Side-chain changes in an antibody Fv against cytochrome c6

The target was cytochrome c6 from Bryopsis maxima: GGDLEIGADVFTGNCAACHAGGANSVEPLKTLNKEDVTKYLDGGLSIEAITSQVRNGKGAMPAWSDRLDDEEIDGVVAYVFKNINEGW

The starting Fv, with its heavy chain (HC) and light chain (LC) each numbered sequentially, was: VH: QVQLVQSGAEVKKPGSSVKVSCKASGGTDDRYYISWVRQAPGQGLEYLGYISMKYGIKRYNQKFKGRVTITADKSTSTAYMELSSLRSEDTAVYYCARDDIGIYGTTYGAYWGQGTMVTVSS VL: DVVMTQSPLSLPVTLGQPASISCRSSQSLLLFPGNTELYWFQQRPGQSPRRLIYKVSNRDSGVPDRFSGSGSGTDFTLKISRVEAEDVGVYYCMQGVKIPLTFGQGTKLEIK

All structures and binding effects described here were computed, not measured.

With HC Y108->Q, the first mutant appeared to bind about as tightly as the starting design in the prediction. The change replaced an aromatic ring in CDR-H3 with a smaller, polar amide. Neither version could be placed reliably on the target, so no contact explained the result, and Y108 stayed.

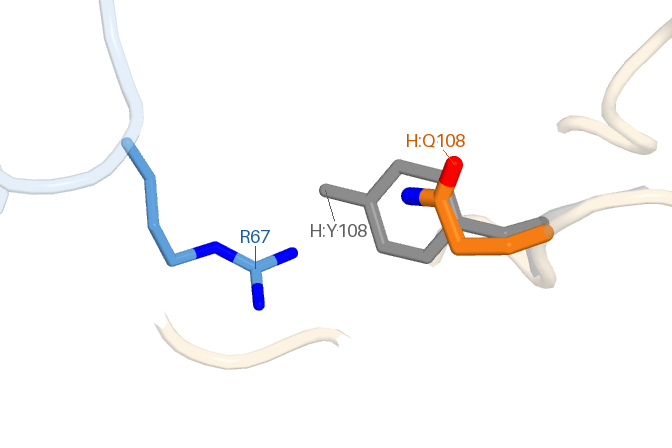
HC Y108->Q and target R67, with the old side chain in gray, the new one in orange and the target residue in blue. Throughout, dashed lines are the polar contacts of just the one model drawn; a bond that most other predictions lack is treated as absent in the text.

LC F32->I, in CDR-L1, was predicted to give a worse binder. Isoleucine kept the position hydrophobic but replaced a flat ring with a branched chain. Shape or size may therefore have mattered, although neither model settled into a binding mode that could show how. F32 was retained.

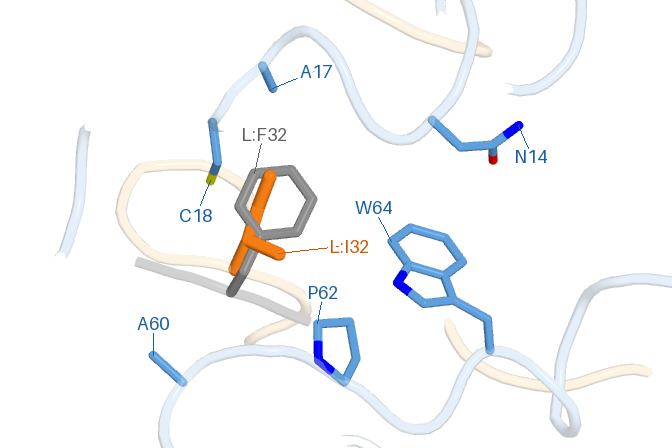
LC F32->I with target N14, A17, C18, A60, P62 and W64.

The LC K98->R mutant, also built from the starting design, was computed to be the weaker binder. The change in CDR-L3 preserved the positive charge while exchanging an amine for a broader guanidinium group. Both complexes were too uncertain to reveal a cause, and lysine was kept.

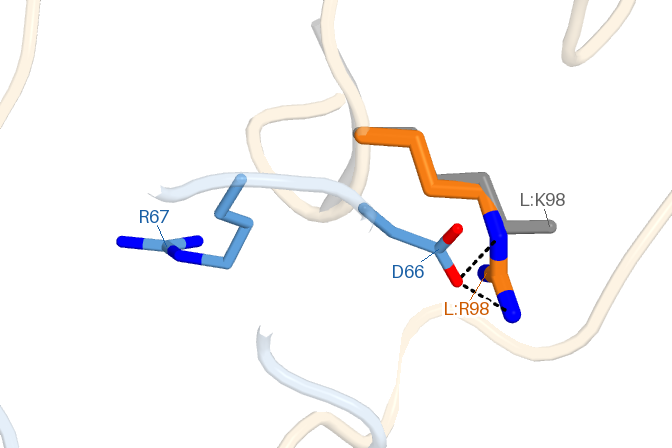
LC K98->R with target D66 and R67.

LC T36->I left predicted binding essentially unchanged. Both side chains branch at the beta carbon, but isoleucine removed a hydroxyl from CDR-L1 and added hydrophobic bulk. There was still no dependable picture of the interface, and the change was set aside.

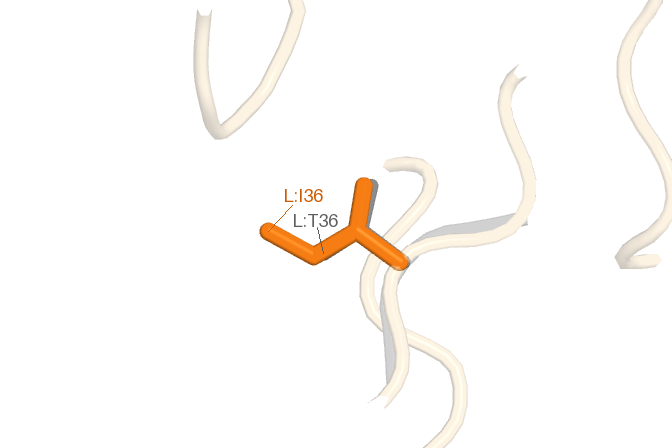
LC T36->I, with no target residue near enough to draw.

Versus the starting design, LC G96->Y was predicted to bind better. The Fv now took up a defined position, with this CDR-L3 tyrosine lying against target R67 and forming a backbone hydrogen bond to it. Replacing a flexible glycine may have steadied the loop, and an aromatic ring offers a good surface for an arginine to rest on. This mutant became the best design so far.

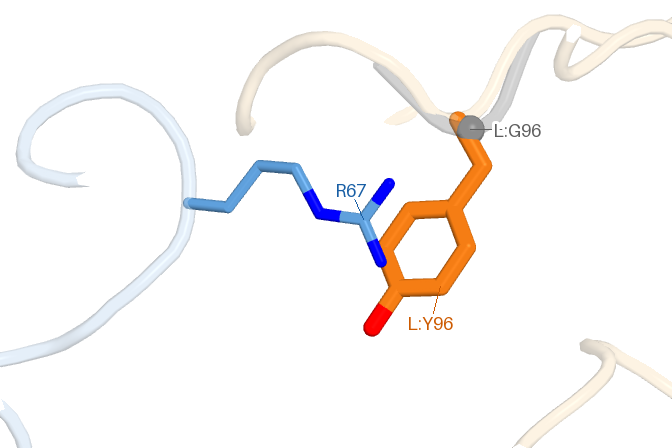
LC G96->Y with target R67.

With HC Y33->N added to that design, modelled binding was weaker. In CDR-H1, Y33 had pressed against target E72 and hydrogen-bonded to it, whereas the asparagine mutant had no reliable placement. Asparagine can also donate a hydrogen bond, but it probably lacked the reach and packing surface of tyrosine. Y33 stayed.

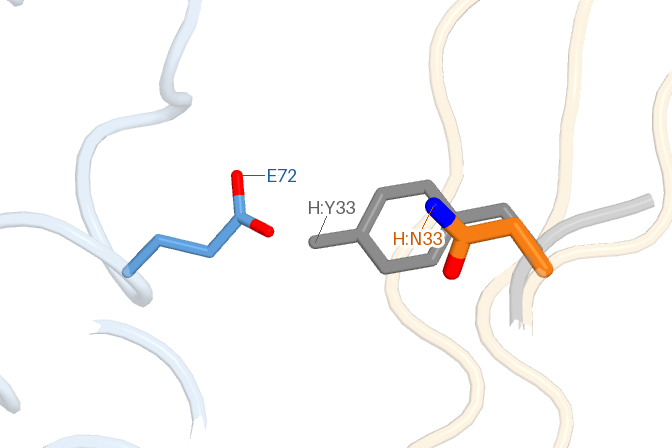
HC Y33->N with target E72.

HC R31->T was predicted to be a roughly neutral change. The CDR-H1 arginine had rested against target D9, which the shorter threonine only grazed. A positive side chain beside an aspartate looks valuable, but this pairing seemed to contribute little, perhaps because water competed for both charges. The change was not adopted.

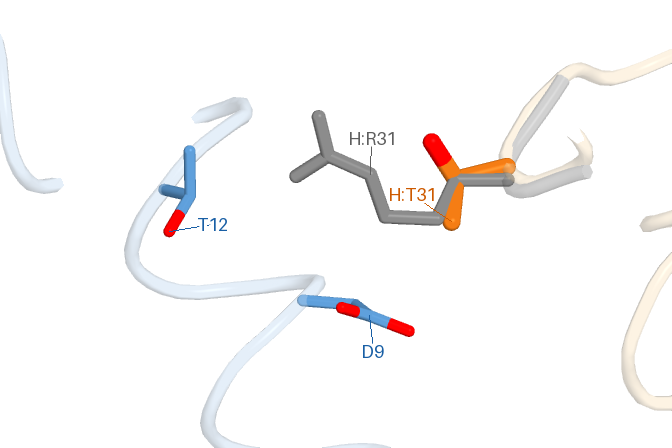
HC R31->T with target D9 and T12.

The LC V97->W mutant was built from the best design so far and was the weaker binder in the calculation. Valine had made only glancing contact with target D66 and R67, and with tryptophan the complex became uncertain. The large indole may have been hard to accommodate in this part of CDR-L3, and it was not kept.

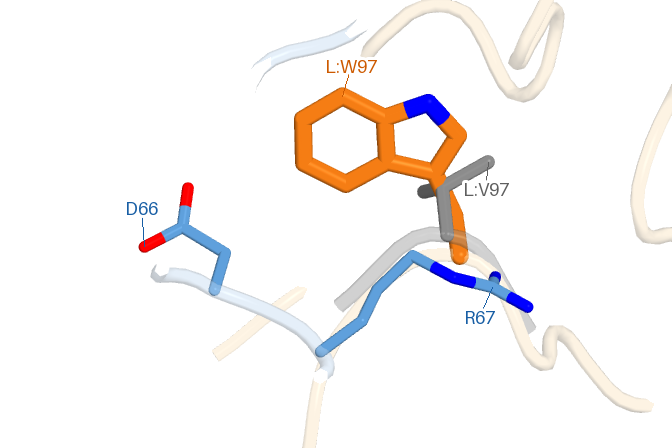
LC V97->W with target D66 and R67.

LC I99->N weakened predicted binding. The backbone of I99 in CDR-L3 had hydrogen-bonded to the backbone of target D66, but the mutant could not be positioned with confidence. Since asparagine has the same backbone groups, the hydrophobic side chain probably helped to hold them in place. Isoleucine was retained.

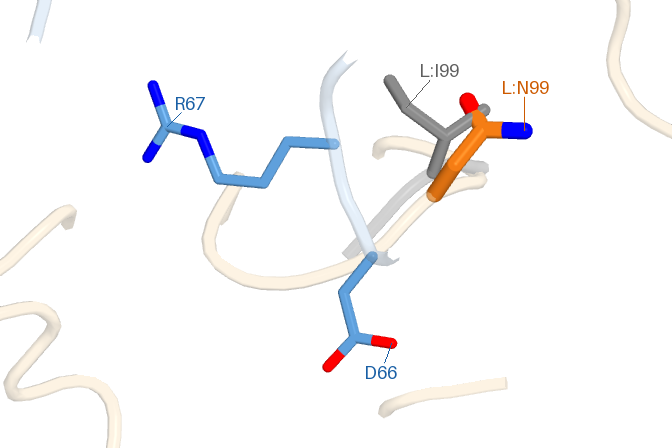
LC I99->N with target D66 and R67.

Compared with the best design so far, HC I101->A was computed to bind better. Neither residue made a lasting contact with the target, so contacts did not explain the gain. A smaller side chain might have let CDR-H3 settle more favorably. The change was carried forward alongside LC G96->Y.

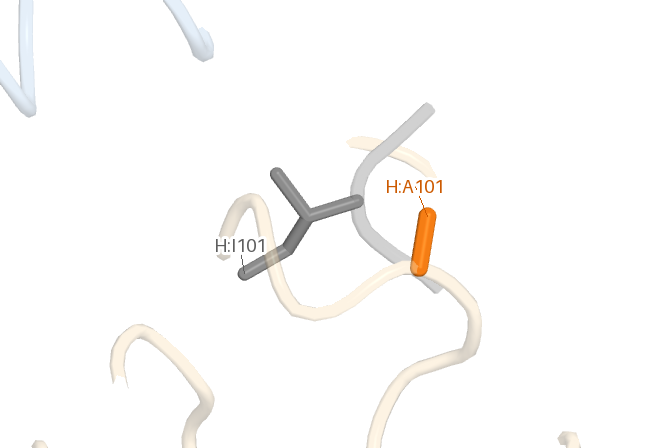
HC I101->A, with no target residue near enough to draw.

With LC V97->W, now tried on this new background, the Fv was predicted to bind less tightly, though with some doubt. Tryptophan lay against target D66, where valine had only brushed D66 and R67, and LC E37 gained contact with target R67. However, HC I57 lost its packing against target I6, and HC R59 lost its hydrogen bonds to the backbone of target S65 and L68. A closer local fit seemed to come at the expense of CDR-H2, and the change was dropped.

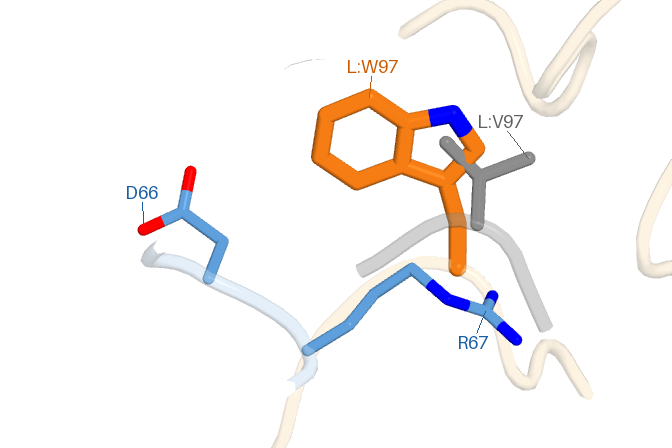
LC V97->W with target D66 and R67 alongside.

LC L31->Q gave a far worse predicted binder. In CDR-L1, leucine had nestled against target P62, W64 and R67, while glutamine left no well-defined complex. The proline ring, the indole and the aliphatic part of arginine offer a largely nonpolar surface, which probably suited leucine much better than an amide. L31 was kept.

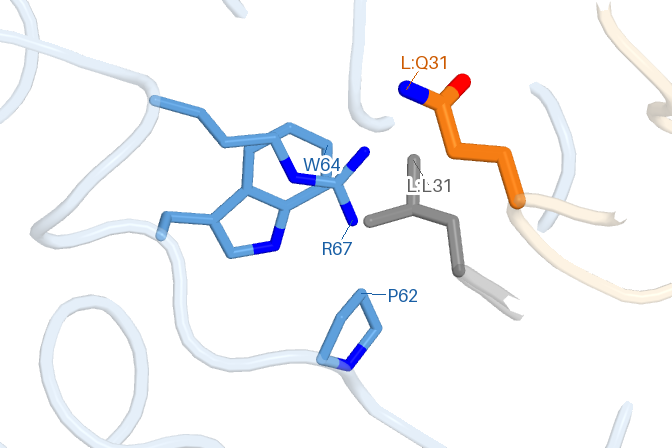
LC L31->Q with target P62, W64 and R67.

The LC V97->K mutant, made from the best design so far, was modelled as the stronger binder. Like valine, lysine only skimmed target D66 and R67, but its neighbor LC K98 gained a salt bridge to D66. The benefit may thus have been indirect: a flexible, positive side chain could favor this acidic neighborhood and adjust the loop without the rigid bulk of tryptophan. It joined the two changes already kept.

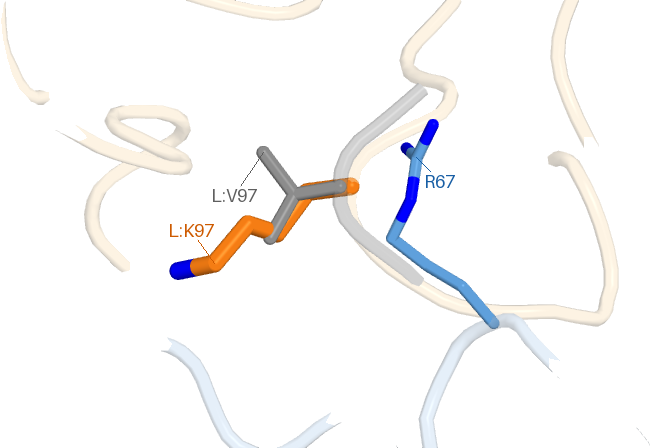
LC V97->K with target R67.

LC Y96->G, a return to the starting residue, greatly weakened predicted binding. Glycine still made the backbone hydrogen bond to target R67, so that bond alone could not account for the value of tyrosine. The salt bridge from LC E37 to R67 disappeared, however. New packing of HC Y33 against target E72 and a backbone hydrogen bond between HC T106 and target G13 did not compensate. Tyrosine probably helped to organize the site around R67, and it remained.

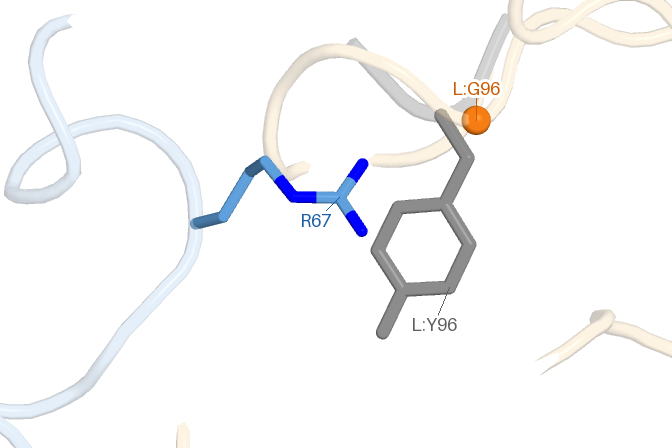
LC Y96->G with target R67.

Versus the best design so far, HC I103->E was predicted to bind far worse. The CDR-H3 isoleucine had lightly touched target G13, whereas glutamate lay against target T12. HC Y50 also gained a hydrogen bond to the backbone of target R67, and HC G105 a backbone hydrogen bond with G13. These added contacts did not explain the loss. One possibility was the cost of bringing a negative charge toward a surface that already carried target D9. Isoleucine stayed.

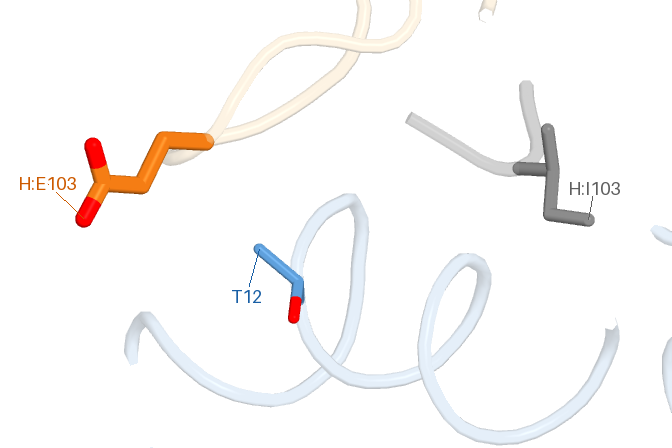
HC I103->E with target T12, the old binder laid onto the new pose.

With LC P33->F, computed binding was much weaker. Proline had fitted against target V26 and A60, and the phenylalanine mutant had no trustworthy binding mode. Although both residues are nonpolar, proline is compact and restricts the backbone, so the change may have both crowded the contact and loosened CDR-L1. Proline was retained.

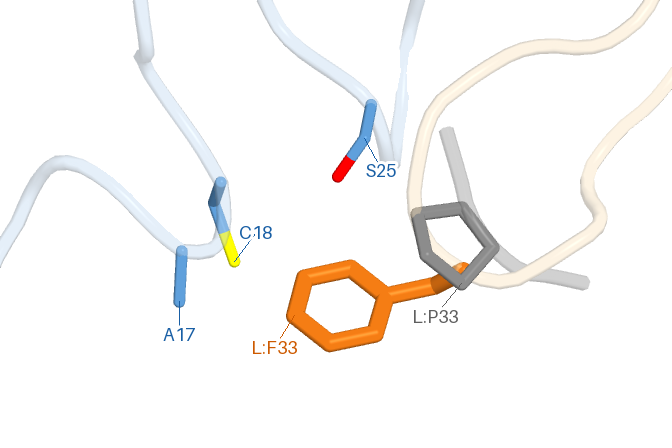
LC P33->F with target A17, C18 and S25, the old binder laid onto the new pose.

The best design overall was HC I101->A + LC G96->Y + LC V97->K. It was predicted to bind far better than the start, and its interface was modelled with moderate confidence.

Its sequence was: VH: QVQLVQSGAEVKKPGSSVKVSCKASGGTDDRYYISWVRQAPGQGLEYLGYISMKYGIKRYNQKFKGRVTITADKSTSTAYMELSSLRSEDTAVYYCARDDAGIYGTTYGAYWGQGTMVTVSS VL: DVVMTQSPLSLPVTLGQPASISCRSSQSLLLFPGNTELYWFQQRPGQSPRRLIYKVSNRDSGVPDRFSGSGSGTDFTLKISRVEAEDVGVYYCMQYKKIPLTFGQGTKLEIK

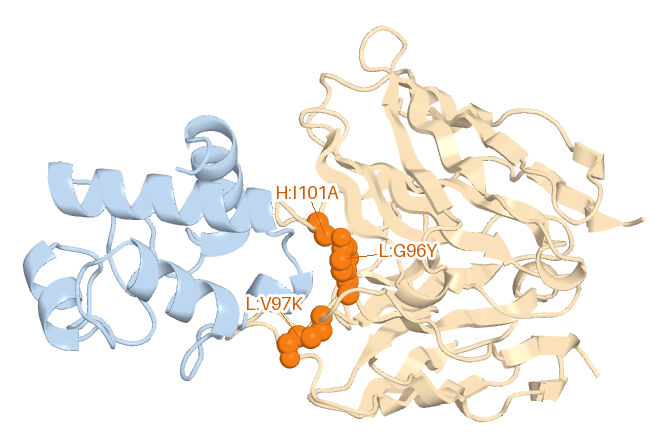
The final complex, with the target in pale blue, the binder in pale orange and the side chains that differ from the start as orange spheres.

The predictions favored a light chain that surrounded target D66 and R67. LC K98 and E37 supplied the respective opposite charges, while LC Y96 and I99 made backbone hydrogen bonds, with side chains that seemed to support them. Beside these, LC 97 did best with lysine. CDR-L1 called for nonpolar residues of particular shapes: LC L31 against target P62, W64 and R67, LC F32 against target A17, C18, P62 and W64, and LC P33 against target V26 and A60.

On the heavy chain, the favored design met the target's acidic helices with positive charges, tyrosines and an isoleucine. HC Y33 hydrogen-bonded to target E72, and HC R31 paired with target D9, although threonine had served about as well. HC K54, Y55 and Y104 engaged the patch around target E5, I6 and D9, HC I57 packed against target I6, D69, E71 and E72, and HC R59 bonded to the backbone of target S65 and L68, but none of these positions was varied. At HC 101, which made no steady contact, alanine was preferred to isoleucine.

The predictions argued against polar amides at LC 31, LC 99 and HC 33, large rings at LC 33 and LC 97, glycine at LC 96 and glutamate at HC 103. Even the conservative changes LC F32->I and LC K98->R were disfavored in the starting design.